An aspartate in a loop of the target, an SH2 domain-containing protein from Alphaproteobacteria, sits against a tyrosine and a tryptophan of the nanobody studied here. All structures and binding outcomes described below are computed predictions, not measurements.

Target sequence: MCTVDSALQDDCISLVQRRDAEGAYLIRIGTLQTVVTISLRRTWGSRTAFRQSHAIKTPRQPCPNWSCAPEAETPGDALRKAIIGLTMHYRKAVGEGHSPAEEWLVPGN

Starting nanobody: DVQLVESGGGLVQPGGSLRLSCAASESLADIILVAWYRQGPGEQRELVAVINSGGKAHYADSVKGRFTISRDNAKNMVYLLMSNLRPEDTAVYYCNRLGGGPWGQGTQVTVSS

A model of the two together, with the target as the first chain:
Amino acid sequence: MCTVDSALQDDCISLVQRRDAEGAYLIRIGTLQTVVTISLRRTWGSRTAFRQSHAIKTPRQPCPNWSCAPEAETPGDALRKAIIGLTMHYRKAVGEGHSPAEEWLVPGN
Amino acid sequence: DVQLVESGGGLVQPGGSLRLSCAASESLADIILVAWYRQGPGEQRELVAVINSGGKAHYADSVKGRFTISRDNAKNMVYLLMSNLRPEDTAVYYCNRLGGGPWGQGTQVTVSS
Repeated sequence: MCTVDSALQDDCISLVQRRDAEGAYLIRIGTLQTVVTISLRRTWGSRTAFRQSHAIKTPRQPCPNWSCAPEAETPGDALRKAIIGLTMHYRKAVGEGHSPAEEWLVPGN
Repeated sequence: DVQLVESGGGLVQPGGSLRLSCAASESLADIILVAWYRQGPGEQRELVAVINSGGKAHYADSVKGRFTISRDNAKNMVYLLMSNLRPEDTAVYYCNRLGGGPWGQGTQVTVSS
């Protein structure tokens, strides 16, 4: 089981602000300056949904990688799922030699 | 598995230079992304520089133009050359895989007049 604390220990992100009472977590990814907000909320059946202010689109992707299943059993699992969805693509693109760009972070509506 | 050990920290005056070293216990060539991080007093750890297996580097805005990361796979070494140091660069510096753990002990850099 993943806790919120352990999900935030991902070394590919920086924590900008943590708002546990509001279920909001403001992070930066790698060396990018854009702040991504991940918002958690309880859903029907005691699961946790997440929403992200931005998705990631690196040169290796045809379109932004919005989650098709933005929920998990616990807040920690939901937060981890959101973070991994962002950092996995970041690490792959950087590992293949692409220079990080702020345009990789695509705002949602 | 492969351990990364930091060294080369010290006390320097503002405007000075320092080169940090990161020694890999085994083949560095097998590590695709190596990064330098730093953690200042009372601050969270932040990513400073990243280098991929082919030598392509990128940097946090706060250190661009002053810091240079490099790697020598034959010697199993990663370096961080820090120039034009400022008091705000004071931190414990860590070398690790990007997104990896566990952390080493780090090497202290103190920039003070």

Numbering runs sequentially along each chain, not by an antibody scheme. The aspartate is target D11, and its partners are binder framework residues Y37 and W103. The site also includes a target helix carrying Y90, R91, V94 and G95, and the following loop with G97, S99 and P100. Each candidate is made from and compared with the reference, the best design so far.

## Candidate 1

Does the N52E variant hold the target more tightly? Seemingly not; its predicted grip loosens. In CDR2, binder N52 rests on target G95 and hydrogen-bonds to its backbone. Glutamate is longer and cannot donate a hydrogen bond, which may matter, but the variant cannot be placed reliably.

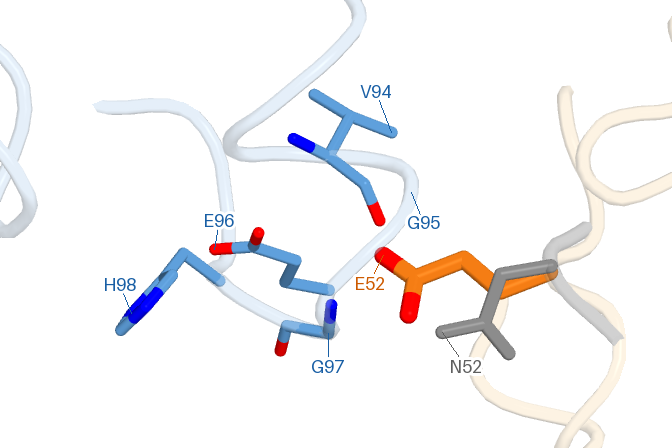
N52E laid onto the reference pose near target V94, G95 and E96, with the old side chain gray, the new one orange and target residues blue. The close-ups each come from a single predicted structure, whose polar contacts are dashed; the description keeps to bonds found in a majority of the models.

## Candidate 2

Would one expect L33Y/N52D/G99D to bind less well than the reference? Yes, far weaker binding is expected. Binder L33 lies against target R91, V94 and G95, N52 bonds to G95, and G99 grazes D11 and C12. No dependable pose emerges afterward. Bulk at the helix or negative charge near target D11 could each be responsible.

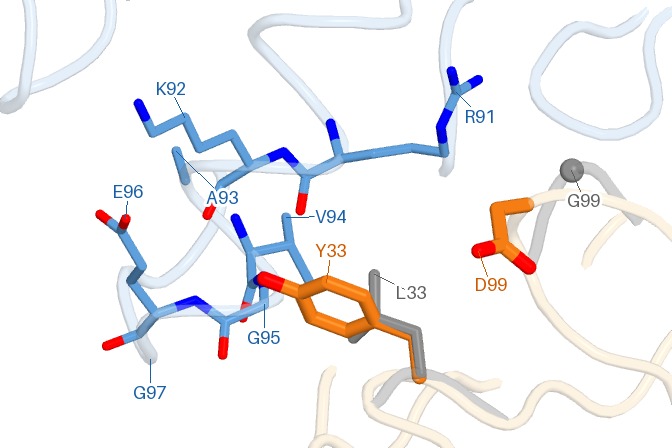
L33Y and G99D overlaid on the reference pose, with target R91, V94 and G95.

## Candidate 3

What does H58N/G99S/G100R do to binding? It enhances predicted binding, and all three substitutions enter the reference. Binder H58 touches target T31, V94 and P100 and hydrogen-bonds to Y90, whereas the smaller N58 keeps only P100.

In CDR3, the glycines merely brush the target. Their replacement S99 forms a backbone-to-backbone hydrogen bond with target D11, and R100 bonds to target S6, despite lying against the like-charged R80. These bonds and a less floppy loop may outweigh the lost contacts, though no substitution can be credited alone.

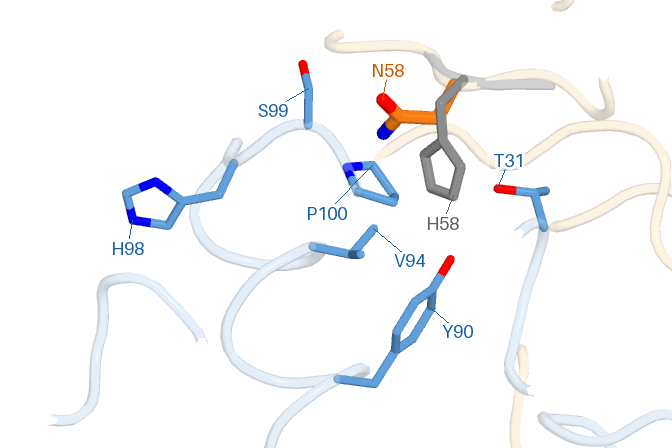
H58N with target T31, Y90, V94 and P100.

## Candidate 4

Does Y59F/N96F/L98A make the binder stick better? No, modelled binding is much worse. Binder L98 nestles against target C12 and R91, while Y59 and N96 only skim T31 and D11, respectively. The variant's placement is uncertain. Alanine may leave a gap, phenylalanine may crowd target D11, and the lost tyrosine hydroxyl could also matter.

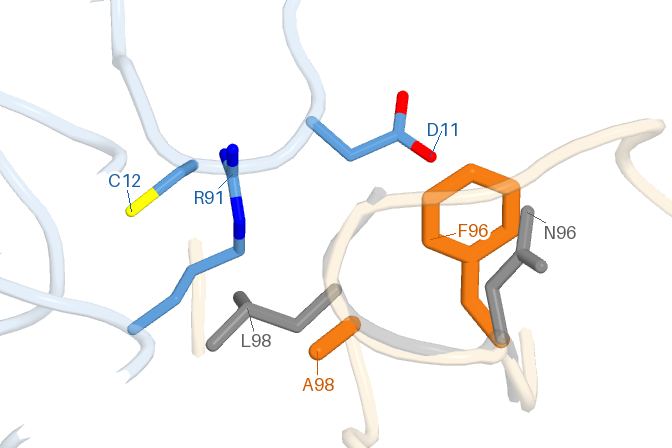
L98A and N96F overlaid on the reference pose beside target D11, C12 and R91.

## Candidate 5

Does Y59R tighten the binder's hold? Seemingly not; the predicted hold is far looser. Binder Y59 has only a glancing contact with target T31, and the arginine variant finds no trustworthy pose. So slight a contact does not explain the loss; perhaps the tyrosine supports the shape of CDR2.

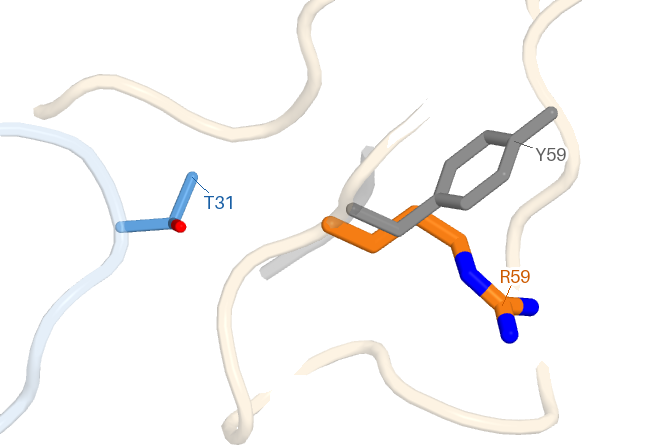
Y59R with target T31.

## Candidate 6

Should we anticipate weaker binding from K56E? Yes, much weaker binding is anticipated. Binder K56, in CDR2, lies on target G97 and hydrogen-bonds to its backbone and to target S99. The variant has no reliable placement. Glutamate reverses the charge and removes a hydrogen-bond donor, which plausibly suits this loop poorly.

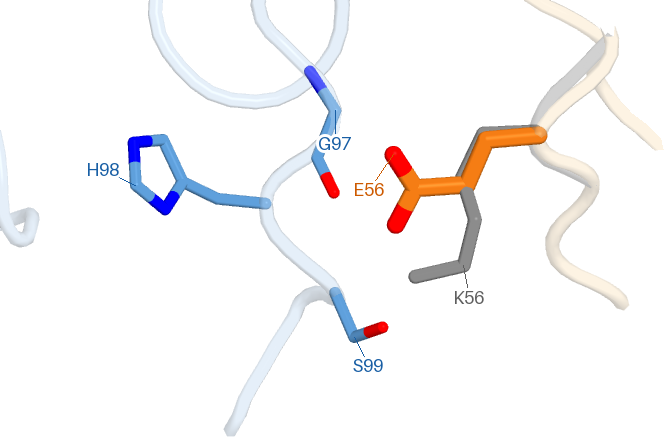
K56E overlaid on the reference pose beside target G97, H98 and S99.

## Candidate 7

How does L98Y affect binding? It severely impairs predicted binding. Binder L98, in CDR3, fits against target C12 and R91, and with tyrosine the complex is no longer well defined. A rigid aromatic ring may be too large for the space leucine occupies.

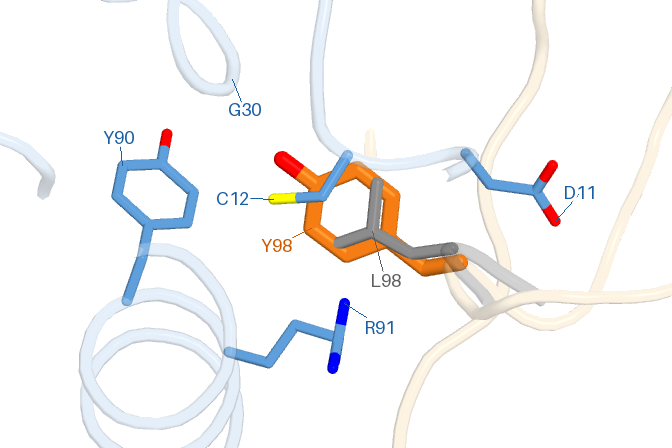
L98Y among target D11, C12, Y90 and R91.

## Candidate 8

In your view, does V50A/K56I/L98I help the binder stick? No, computed binding is far worse. Binder V50 grazes target V94, K56 bonds to the target's G97 and S99, and L98 meets C12 and R91. The new contacts are uncertain. Isoleucine cannot replace lysine's side-chain hydrogen bonds, but the other substitutions may share the blame.

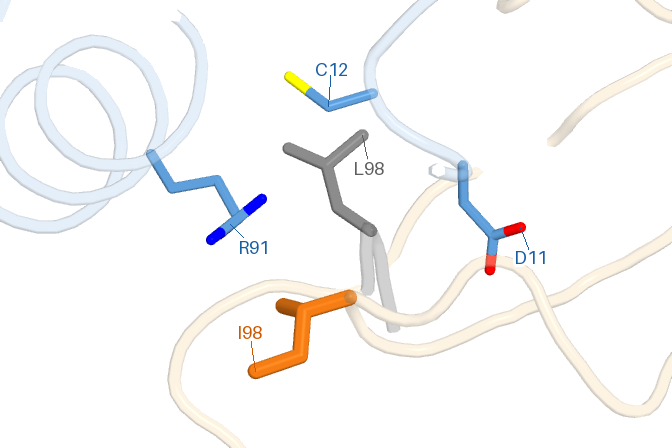
L98I overlaid on the reference pose with target D11, C12 and R91.

## Candidate 9

Does the L33D/N52R/N58I variant grip more firmly? Apparently not; its modelled grip weakens greatly. Binder L33 and N52 cover the target helix around G95, and N58 touches target P100. No convincing pose remains. Aspartate puts charge where leucine covers target V94, and arginine may be too long to replace asparagine, but these effects cannot be separated.

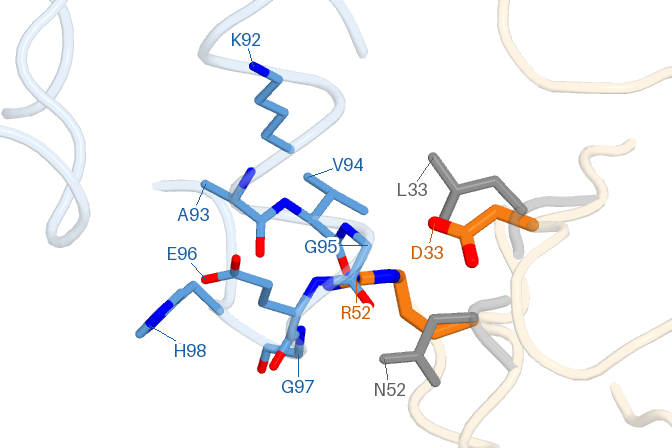
N52R and L33D overlaid on the reference pose near target V94, G95 and E96.

## Candidate 10

Would you expect Y59F to bind less well than the reference? Yes, far weaker binding is predicted. Only a hydroxyl is removed from a binder residue that scarcely reaches target T31, yet the pose becomes unreliable. The contacts offer no explanation. Together with Y59R, this suggests a need for tyrosine itself.

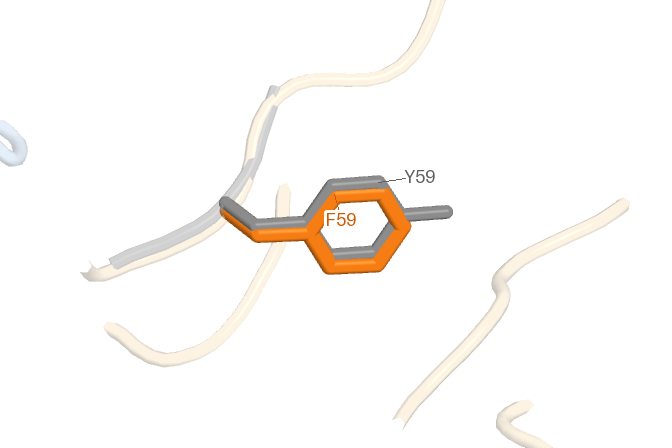
Y59F overlaid on the reference pose, with no target residue near enough to draw.

## Candidate 11

What effect does N58E have on binding? It sharply reduces predicted binding. Binder N58 sits against target P100, while the glutamate variant cannot be positioned with confidence. A longer, charged side chain may be costly to shield from water beside a nonpolar proline ring.

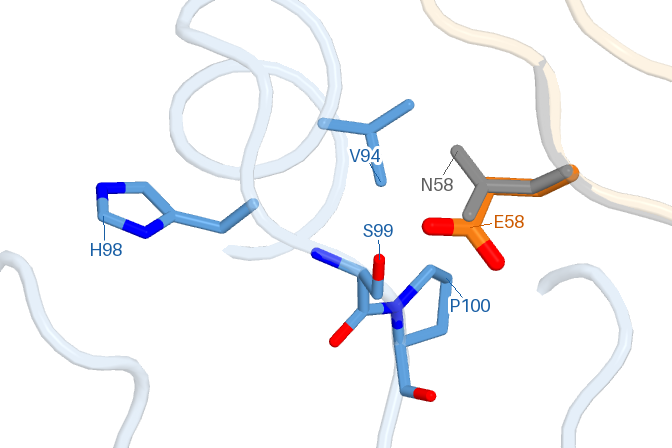
N58E overlaid on the reference pose near target V94, S99 and P100.

## Candidate 12

Does L98I alone make the binder stick better? No, it makes modelled binding much worse. Binder I98 still touches target C12 and R91, but its neighbors' contacts shift. Binder S99 loses its backbone bond to target D11, and R100 gives up its S6 bond and closeness to R80 for a backbone bond to D11. Isoleucine branches nearer the backbone than leucine, which may distort CDR3.

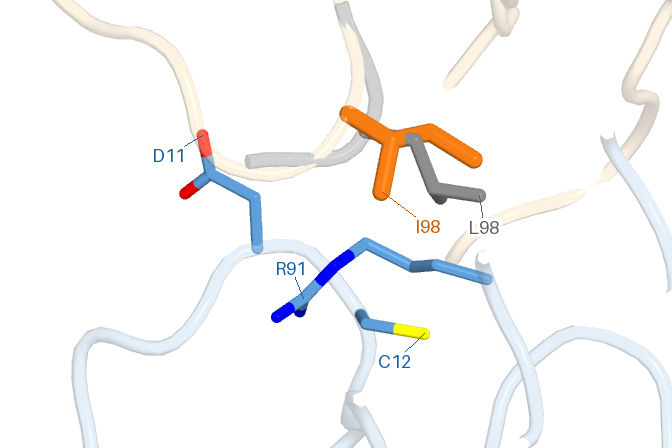
L98I with target D11, C12 and R91.

## Candidate 13

Does the L98M variant hold on more tightly? Seemingly yes; predicted binding improves, and it becomes the reference. Where binder L98 contacts target C12 and R91, M98 contacts C12 and Y90, and binder N96 gains a hydrogen bond to target D11. Flexible, unbranched methionine may reach the aromatic ring without the crowding suspected for tyrosine or isoleucine.

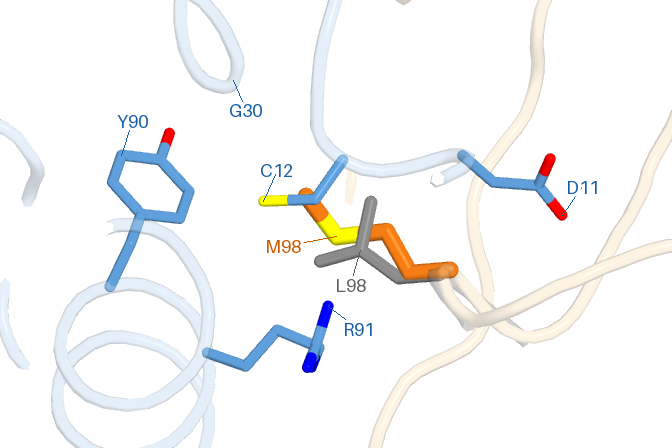
L98M among target C12, G30, Y90 and R91.

## Candidate 14

Would one anticipate poorer binding from I32T? No, comparable binding is anticipated, and the reference keeps isoleucine. Binder I32, in CDR1, leans on target G95, which the smaller, polar threonine hardly reaches. This contact seems to contribute little.

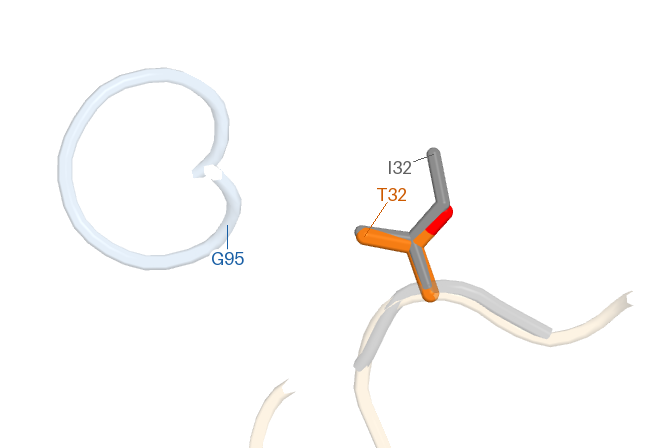
I32T beside target G95.

## Candidate 15

What happens to binding with I32V/N58S/Y59R? It is predicted to weaken. Like their predecessors, binder V32 and S58 touch target G95 and P100, respectively, and R59 only brushes T31. Binder D61 even gains contact with target Q33, so the contacts do not explain the decline. Y59R is a suspect, given its earlier result alone.

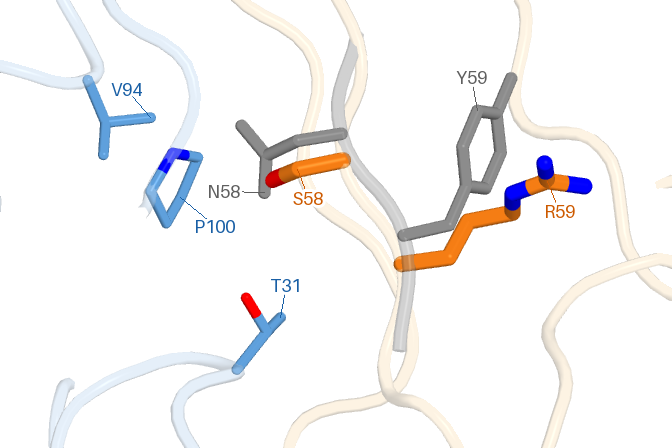
N58S and Y59R with target T31, V94 and P100.

## Candidate 16

Would you say L33F/N96I/M98L improves binding? No, computed binding is far worse. In the reference, binder L33 lies on the target helix, N96 bonds to target D11, and M98 meets C12 and Y90. The variant's pose is uncertain. It undoes the favorable methionine substitution and removes a polar partner for D11, and phenylalanine may also crowd the helix.

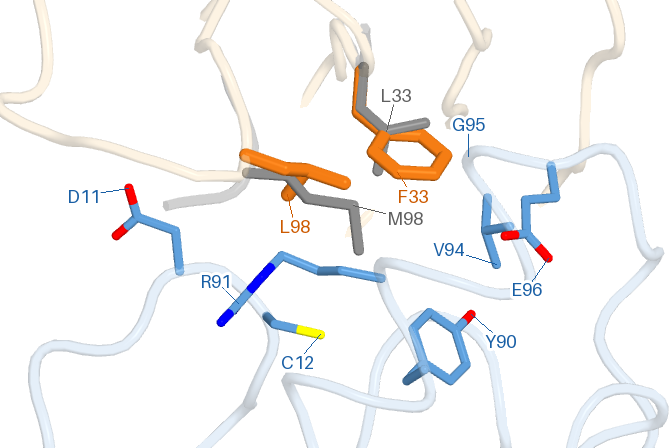
M98L and L33F overlaid on the reference pose with target C12, Y90, R91 and V94.

## Candidate 17

Does S99N/R100N/G101S give a tighter hold? Seemingly yes; modelled binding improves, and all three substitutions join the reference. Binder N99, like the serine before it, has a backbone hydrogen bond to target D11. Binder R100 reaches target S6 and R80, whereas N100 lies against D10 and bonds with D11, including its backbone.

There are losses too. Binder S101 lacks the glycine's bond to target D11, N96 also loses its D11 bond, and L33 leaves target R91. Relief of charge repulsion and a closer fit to the acidic loop may compensate, though the individual contributions are unknown.

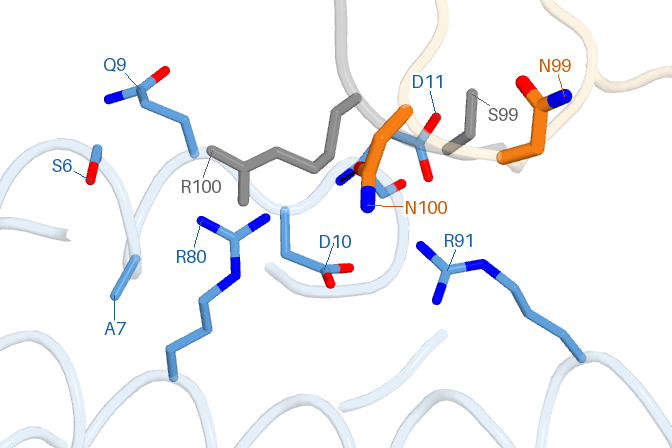
R100N and S99N with target S6, D10, D11 and R80.

## Candidate 18

Should K56S/N58Y/Y59W be expected to bind less well? Yes, much weaker binding is expected. The binder adopts a different pose. Its S56 meets target W66 instead of G97 and S99, and its Y58 leaves P100 to bond with target K57 and lie against P62, C63, P64 and W66. Binder W59 has no consistent partner, where tyrosine grazed T31. The new contacts apparently cannot make up for the original fit.

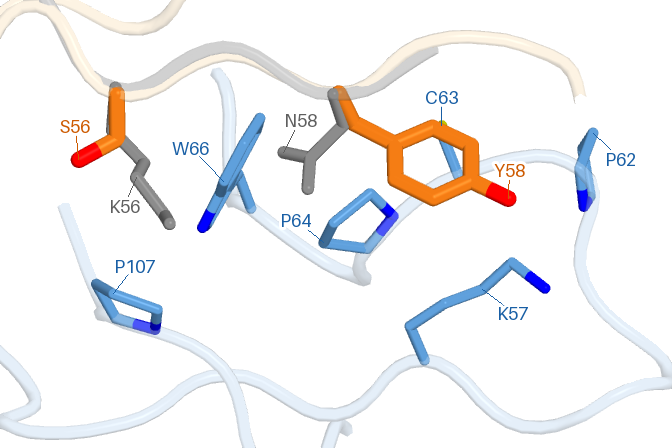
N58Y and K56S near target K57, P64 and W66, with the old binder laid onto the new pose.

## Candidate 19

How does N52T/N99G/N100Y change binding? It greatly impairs predicted binding, so the reference stands. Binder N52 hydrogen-bonds to target G95, and N99 and N100 to target D11. Without these asparagines no secure pose is found, perhaps because polar contacts at the helix and the acidic loop are disturbed together.

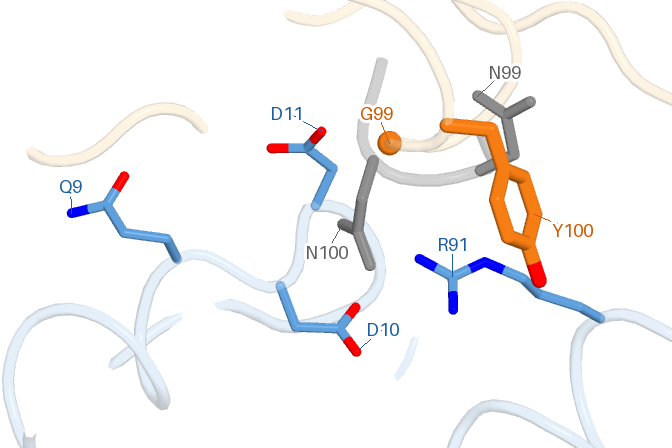
N100Y and N99G with target Q9, D10, D11 and R91.

## What the predictions favor

The best design overall is candidate 17, predicted to bind far better than the start. It carries H58N/L98M/G99N/G100N/G101S.

Final sequence: DVQLVESGGGLVQPGGSLRLSCAASESLADIILVAWYRQGPGEQRELVAVINSGGKANYADSVKGRFTISRDNAKNMVYLLMSNLRPEDTAVYYCNRMNNSPWGQGTQVTVSS

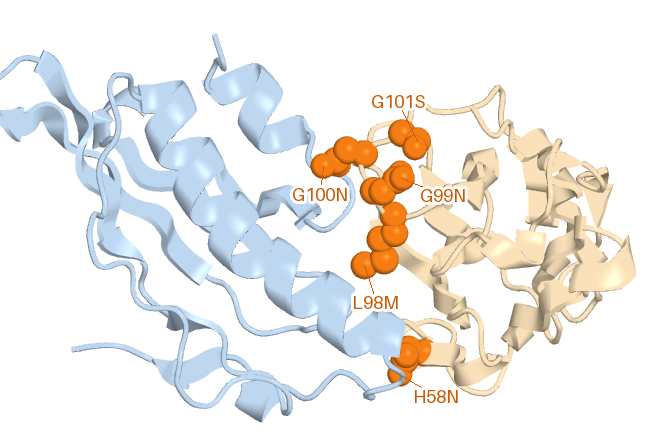
The final complex, with the target pale blue, the binder pale orange and side chains that differ from the start as orange spheres.

At the target's acidic loop, the predictions favor a CDR3 that hydrogen-bonds to D11, largely through its backbone, with neutral polar residues at binder positions 99 to 101. Binder Y37 and W103 also meet D11, while Q44 meets target L15 and L47 covers G30 and T31, although these framework positions are untested. The clearest individual gain comes from methionine at binder position 98, a flexible nonpolar side chain against target C12 and Y90.

Along the target helix and following loop, the predictions favor binder N52 for bonding to the G95 backbone, K56 for the target's G97 and S99, and a compact, neutral N58 against P100. Nonpolar binder L33 appears to suit target V94 and G95, though it is only ever changed in combination. Binder position 32 tolerates threonine.

The predictions argue against glutamate at binder positions 52, 56 and 58, against tyrosine or isoleucine at 98, and against replacing binder Y59, however little it touches the target.